A histidine sits on a surface loop of today's target, the thiol-disulfide oxidoreductase YkuV from Bacillaceae. Its ring can both pack and hydrogen-bond, and it lies between a helix face and a stretch rich in glutamate. We'll follow a ranked series of antibody Fv variants across this site. Every structure and every change in binding is computed, and nothing is measured.

Here is the target: MQLRESIPDLSGATNWLHQEIRKEELEHGLPVLIHFWSVSCDSCKRNIPVLNSVMEAHKGKIQVIAVHMPRSEKDKDLKQVIQQAQKYNIVQPIAIDDQYSLAHSFSVRTVPAYFLFDGEGQLRYKQTSGSARLLKKRIERFVD

And here is the starting Fv: VH: QVQLQESGPGLVKPSETLSLTCTVSGFFLSNGYYHWVRQAPGKGLEWLGVIHIFGFERYNTPFTSRLTISVDTSKNQFSLKLSSVTAADTAVYYCARADGTGLSHWGQGTLVTVSS VL: EIVLTQSPDFQSVTPKEKVTITCRASQSVYRYLHWYQQKPDQSPKLLIKHVSYLASGIPSRFSGSGSGTDFTLTINSLEAEDAATYYCQQYFLGLYTFGQGTKLEIK

Backbone model:
């Protein structure tokens, strides 16, 4: 994806956990973070606690959607995805992307990946590195 | 056709554990989210917590230390245990199933009184 | 945590009138808000999903709107059977809270 592109359609997800959400149901005027992770991705999971802390500190100022992108057939086990969501306190909507439809739409090849959209739904920042510190800094600058 | 039915003691002594079971019929406990909600006499609705059959669970903040929700898929049931009850826990207790996040199916409710 | 405050607490209403109930959140819940109806001595019933989508079997006289912190339930041309208590509920980030309720009674 390139900067200023709109949020891709989210209807391509195979399934949803916690809540299904369409892009039209996102609140206009508030930023959106969409992050790609996998149960087998250690750096993704190391970043989730930092992301949870940022979300708690900025409650109501940012909308967050998780996309589970499997790295192997083993990663498609829904029970494991749910158990890891419990372990890492992932409470936001989780799109299950077993067919890689969302990965294709966002041009994601590896996890972790992070996409930060402004209140008008335009891409303002993307990060494909596992740096939690950099992600936190950019989110905080953007929401205030 | 989906039906939920609460069961358990209607009277519980202070300091003891309130234990309720919700029996589901008309479908199997499968991919879905199952809730407990209560309503004190003459008061509003209070959400207690939720569980997914694979063990994802969340509890309303005041209850995190004394509330446990559990699932028994072989009996098509989910349960509530609320420890250290007081008179303030007197309420009608509802079990419910979410369709997405909306609580679309509710039990009839069961009154539990906490009294000596 | 997120507090939902409904207004009014109570309203005496006449059939055929338009009724408006508001729900205000202490912080943005985006569009993660449902409405429920509870008639006397009955279990609650899901009325409106995700701000504005009518639940199955709900008459079109009911509608919902809003986002962020301010939400509205509207009943166009009230029917006598609409006498009930109405609750908003947020479900943002997997924690659910209800508003305190709005009781509608028929004059």
């Amino acid at each position: 994806m390139q900067l200023r592109e709109s949020i891709p359609d989210l209807s391509g997800a195979t399934n949803w956990l916690h809540q299904e959400i369409r892009k039209e149901e996102l609140e206009h005027g508030l930023p959106v973070l969409i992050h790609f992770w996998s149960v087998s991705c250690d750096s993704c999971k190391r970043n989730i606690p930092v992301l949870n802390s940022v979300m708690e500190a900025h409650k109501g100022k940012i909308q967050v959607i998780a996309v589970h992108m499997p790295r192997s057939e083993k990663d498609k086990d829904l029970k494991q995805v749910i158990q890891q969501a419990q372990k890492y306190n992932i409470v936001q909507p989780i799109a299950i992307d077993d067919q890689y439809s969302l990965a294709h739409s966002f041009s994601v090849r590896t996890v972790p990946a992070y996409f930060l959209f402004d209140g008008e739904g335009q891409l303002r920042y993307k990060q494909t590195s596992g740096s939690a510190r950099l992600l936190k800094k950019r989110i905080e600058r953007f929401v205030d | 056709q989906v039906q939920l039915q609460e069961s358990g003691p209607g009277l519980v002594k202070p300091s003891e554990t309130l234990s309720l079971t919700c029996t589901v019929s008309g479908f199997f406990l499968s991919n879905g989210y199952y809730h407990w909600v209560r309503q004190a006499p003459g008061k509003g609705l209070e959400w207690l917590g939720v569980i997914h059959i694979f063990g994802f669970e969340r509890y309303n903040t005041p209850f995190t230390s004394r509330l446990t929700i559990s699932v028994d898929t072989s009996k098509n049931q989910f349960s509530l245990k609320l420890s250290s009850v007081t008179a303030a826990d007197t309420a009608v207790y509802y079990c419910a199933r979410a369709d997405g996040t909306g609580l679309s199916h509710w039990g009839q409710g069961t009154l539990v009184t906490v009294s000596s | 945590e997120i507090v939902l405050t409904q207004s009014p607490d109570f309203q005496s209403v006449t059939p055929k009138e338009k009724v408006t109930i508001t729900c205000r959140a202490s912080q943005s819940v985006y569009r993660y808000l449902h409405w429920y109806q509870q008639k006397p001595d009955q279990s609650p019933k899901l009325l409106i999903k995700h701000v504005s989508y009518l639940a199955s079997g709900i008459p079109s006289r009911f509608s919902g709107s809003g986002s962020g912190t301010d939400f509205t339930l509207t009943i166009n041309s009230l029917e006598a059977e609409d006498a009930a208590t109405y609750y908003c509920q947020q479900y943002f980030l997997g924690l659910y809270t209800f508003g305190q309720g709005t009781k509608l009674e028929i004059k």

Numbering runs sequentially along each chain. I call antibody residues heavy or light; the others, like our histidine, H18, belong to the target.

We begin with light G94->I in CDR-L3, where the glycine only grazes V91. Relative to the start, predicted binding improves. The isoleucine rests against H18 and V91, probably filling space that glycine leaves open. Although heavy R58 loses its hydrogen bond to Q86, this becomes our working design.

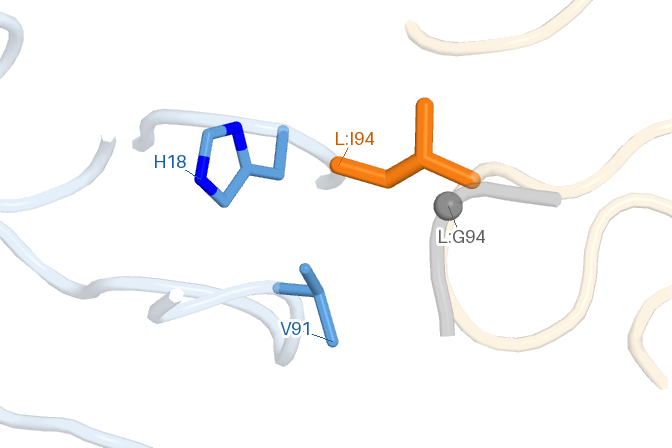
Light G94->I beside H18 and V91, with the old residue in gray, the new in orange and the target's residues in blue. Throughout, dashed lines are the polar contacts of just the one model drawn; a bond that most other predictions lack is treated as absent in the text.

Round two is heavy F54->E in CDR-H2. The phenylalanine lies against L78, K79 and I82 on the helix. My guess, from the prediction, is that this weakens binding. Glutamate still reaches K79 and I82 but loses L78. Even with a lysine nearby, this patch seems to prefer a nonpolar ring, so phenylalanine stays.

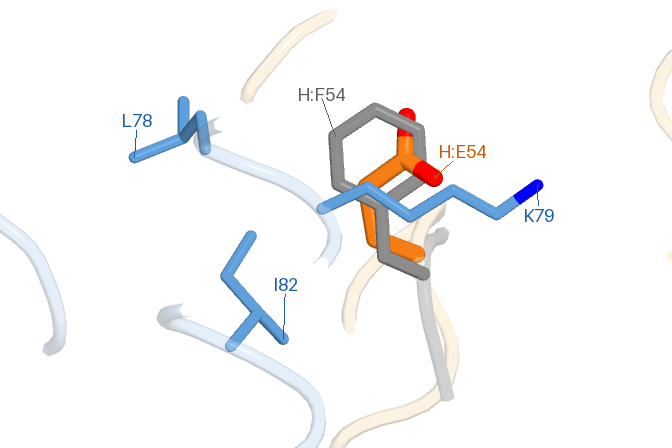
Heavy F54->E with target L78, K79 and I82.

Next comes heavy Y33->N in CDR-H1. The tyrosine presses against H18 and hydrogen-bonds to both its side chain and its backbone. If tested, this replacement should come out far behind the working design. No reliable placement of the antibody emerges, so I can only suggest that asparagine is too short to keep those interactions.

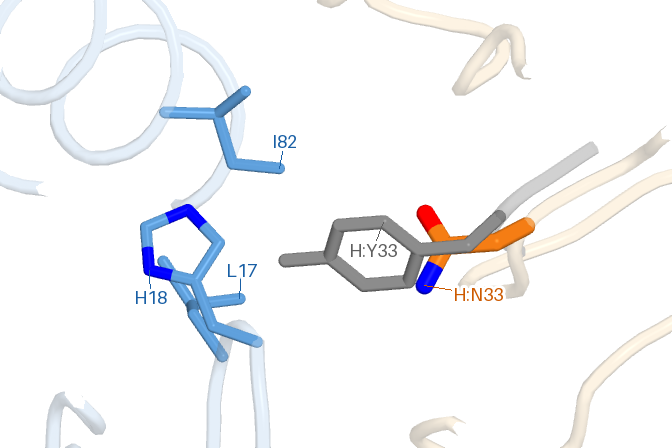
Heavy Y33->N with target L17, H18 and I82.

Round four takes us to heavy H52->Y in CDR-H2, where the histidine touches I82. Tyrosine here sharply weakens predicted binding to the target. The modelled complex is too uncertain to read contacts from, though the larger ring may simply not fit.

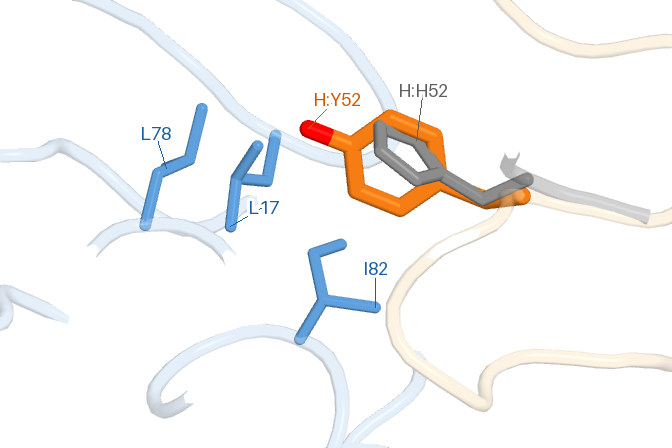
Heavy H52->Y laid onto the earlier design's pose, with target L17, L78 and I82.

In the same loop, consider heavy F56->R. The phenylalanine nestles among H18, A85 and Q86. Relative to the working design, computed binding deteriorates severely, and we have no trustworthy arrangement to inspect. A flexible, charged chain is plausibly a poor substitute for a flat ring between loop and helix.

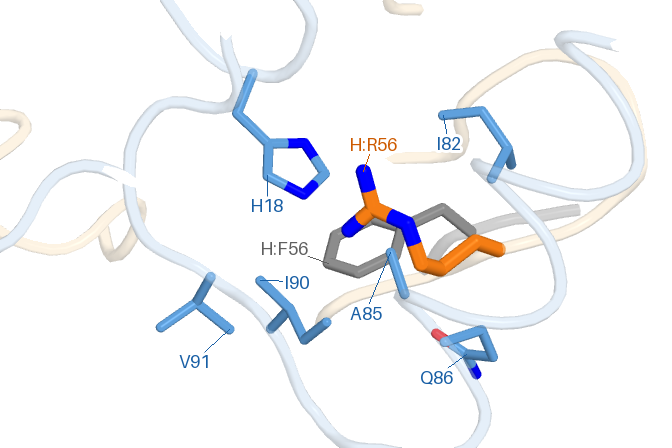
Heavy F56->R laid onto the earlier design's pose, with target H18, I82, A85 and Q86.

Round six is heavy T101->K in CDR-H3, where the threonine leans on Q19. My expectation is that this strengthens binding. Lysine forms a salt bridge with E25, which apparently outweighs its closeness to the positive R22. Elsewhere, heavy N31 gains a hydrogen bond to N15, while light S28 loses one to E27. We carry the lysine forward.

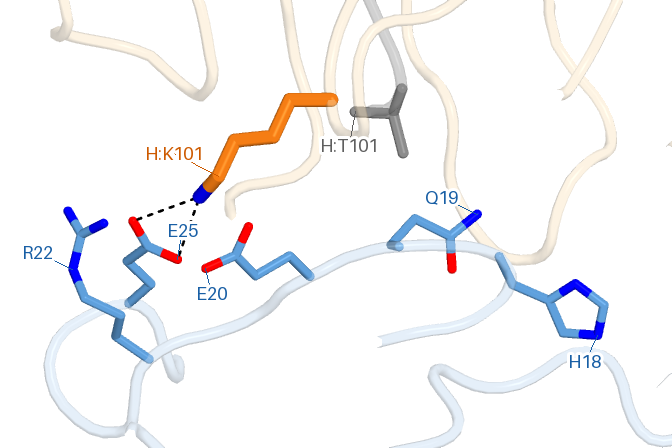
Heavy T101->K with target Q19, R22 and E25.

Now take light Y32->R in CDR-L1, whose tyrosine contacts I21. In a test, we would expect it to trail the working design. Arginine keeps I21, adds P93 and hydrogen-bonds to Q19, so the local contacts don't explain the result. The cost may lie elsewhere, since heavy N31 and light Y30 lose hydrogen bonds to the backbones of W16 and G60, respectively.

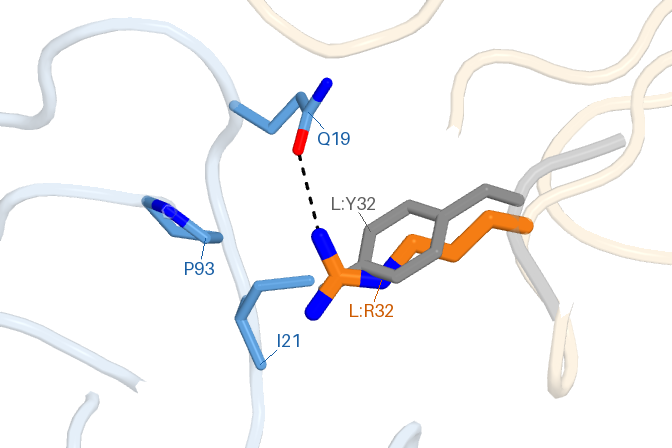
Light Y32->R with target Q19, I21 and P93.

Round eight is heavy F56->M. In the current working design, the ring touches H18, I82, A85 and Q86. Methionine here greatly weakens modelled binding. It retains I82 and Q86 but lets go of H18 and A85, which suggests that being hydrophobic isn't enough without the ring's breadth.

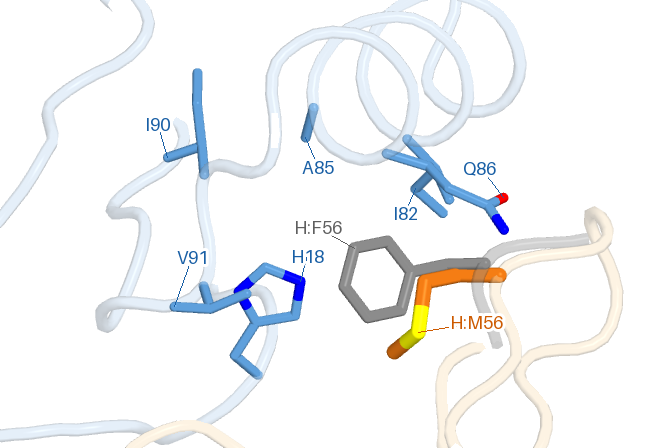
Heavy F56->M with target H18, I82, A85 and Q86.

What about heavy Y33->H? Recall that this tyrosine both packs and hydrogen-bonds with H18. Against the working design, predicted binding falls steeply. The new histidine still touches H18, but the hydrogen bonds vanish, and heavy N31 loses its hold on N15, W16 and L78. The position probably needs tyrosine's reach and hydroxyl as well as a ring.

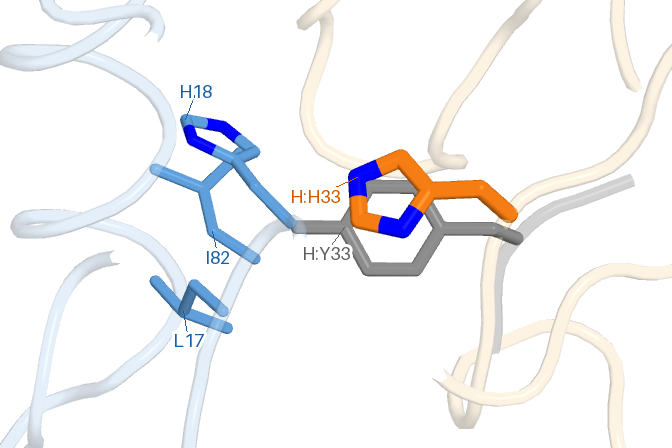
Heavy Y33->H with target L17, H18 and I82.

Round ten is heavy F56->T, replacing the ring that spans H18, I82, A85 and Q86. Going by the computation, my guess is much weaker binding. The antibody finds no dependable docked position. Presumably a small, branched side chain cannot bridge loop and helix.

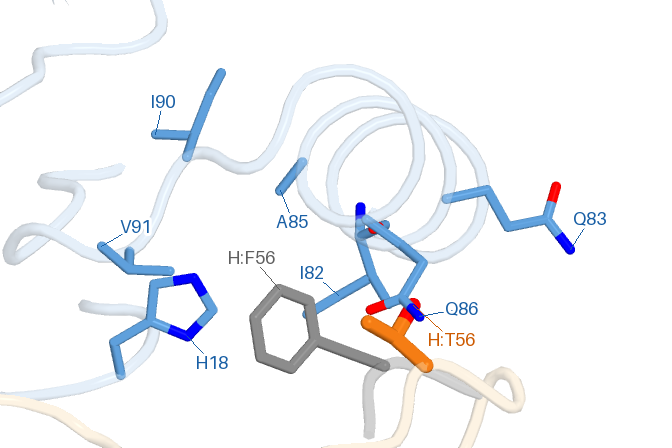
Heavy F56->T laid onto the earlier design's pose, with target H18, I82, A85 and Q86.

Over in CDR-L2 we have light Y53->R. The tyrosine hydrogen-bonds to R22 and lies against E25. If tested, it should come out about level with the working design. Arginine makes a salt bridge with E25 but brings positive charge near R22. With heavy K101 already paired to E25, the gain may only offset the losses. We keep tyrosine.

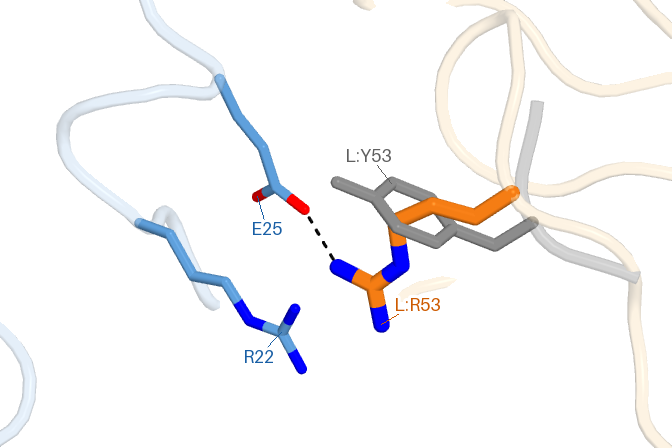
Light Y53->R with target R22 and E25.

Round twelve is heavy H52->Q, at the histidine beside I82. This replacement weakens predicted binding by a wide margin. Glutamine makes no lasting contact with the target; heavy F56 also loses A85, and light I94 loses V91. Since tyrosine fares badly too, I infer that histidine's compact ring helps seat the surrounding interface.

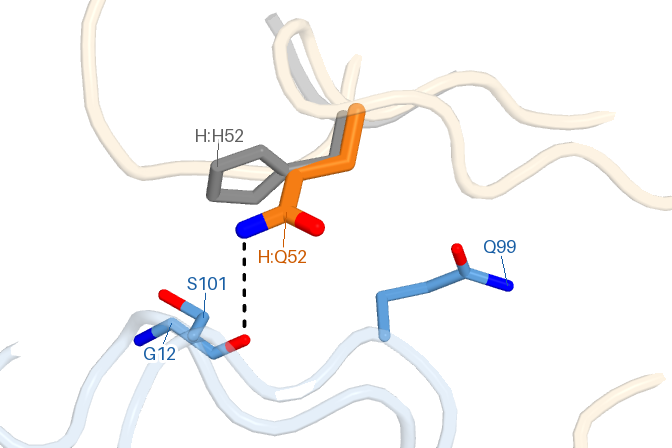
Heavy H52->Q, with the old binder laid onto the new pose and target G12, Q99 and S101 drawn.

Now consider light Y30->I in CDR-L1. The tyrosine covers E27, L30, G60, I62 and Q63, and hydrogen-bonds to the backbones of G60 and I62. Relative to the working design, computed binding improves. Isoleucine gives up those bonds and the I62 contact but keeps the other packing. Meanwhile, E27 gains a salt bridge from light R31 and a hydrogen bond from light S67 in the framework, and heavy K101 bonds to the E20 backbone. The smaller side chain may let its neighbours settle closer. We carry it forward.

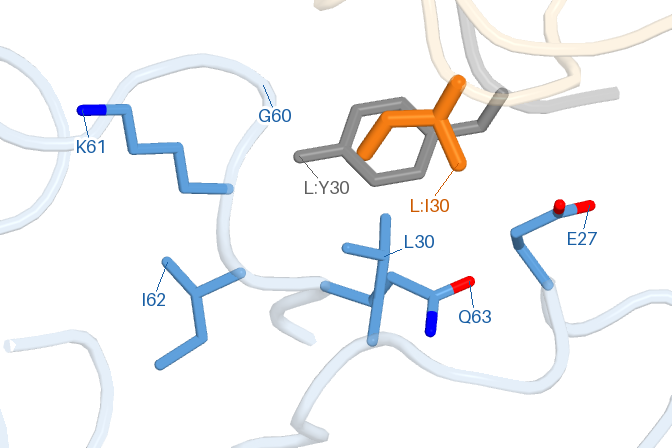
Light Y30->I with target E27, L30, G60, I62 and Q63.

Round fourteen is heavy G100->Y in CDR-H3, where the glycine's backbone hydrogen-bonds to that of E20. My prediction is that binding stays essentially unchanged. Tyrosine hydrogen-bonds to N15 and lies against W16 and E20, but heavy N31 loses its bond to W16 and heavy Y33 loses touch with L17. That looks like an even trade, and glycine stays.

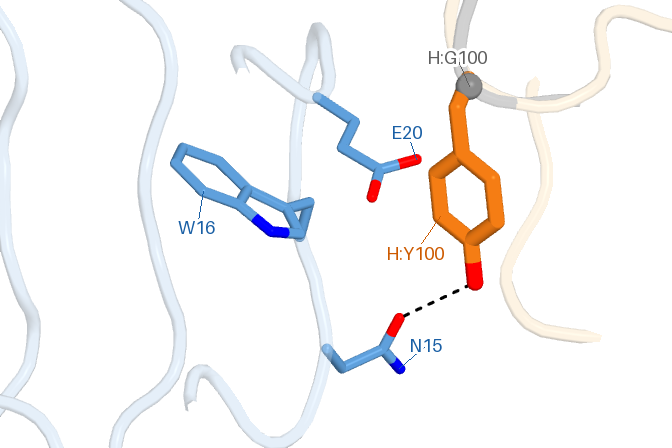
Heavy G100->Y with target N15, W16 and E20.

The best design overall therefore combines light G94->I, heavy T101->K and light Y30->I. It is predicted to bind far better than the start, with a confidently modelled interface.

Here is its sequence: VH: QVQLQESGPGLVKPSETLSLTCTVSGFFLSNGYYHWVRQAPGKGLEWLGVIHIFGFERYNTPFTSRLTISVDTSKNQFSLKLSSVTAADTAVYYCARADGKGLSHWGQGTLVTVSS VL: EIVLTQSPDFQSVTPKEKVTITCRASQSVIRYLHWYQQKPDQSPKLLIKHVSYLASGIPSRFSGSGSGTDFTLTINSLEAEDAATYYCQQYFLILYTFGQGTKLEIK

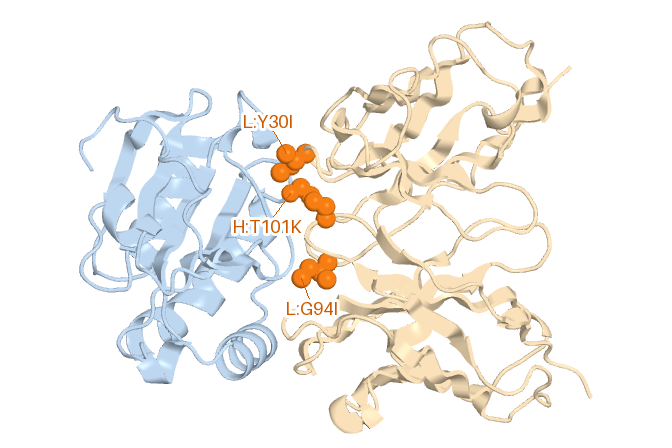
The whole final complex, with the target pale blue, the binder pale orange and the side chains that differ from the start as orange spheres.

So what does this target want? At the core, the predictions favor particular rings: tyrosine at heavy 33 to hydrogen-bond with H18, histidine at heavy 52 against I82, and phenylalanine at heavy 56 between H18 and the helix, supported by another at heavy 54. Around that core, they favor isoleucine at light 94 and light 30, and a lysine at heavy 101 that reaches E25.

They offer no reward for arginine at light 53 or tyrosine at heavy 100. And they advise against putting charge on the helix patch, exchanging light Y32 for arginine, or swapping the core rings for even seemingly similar side chains.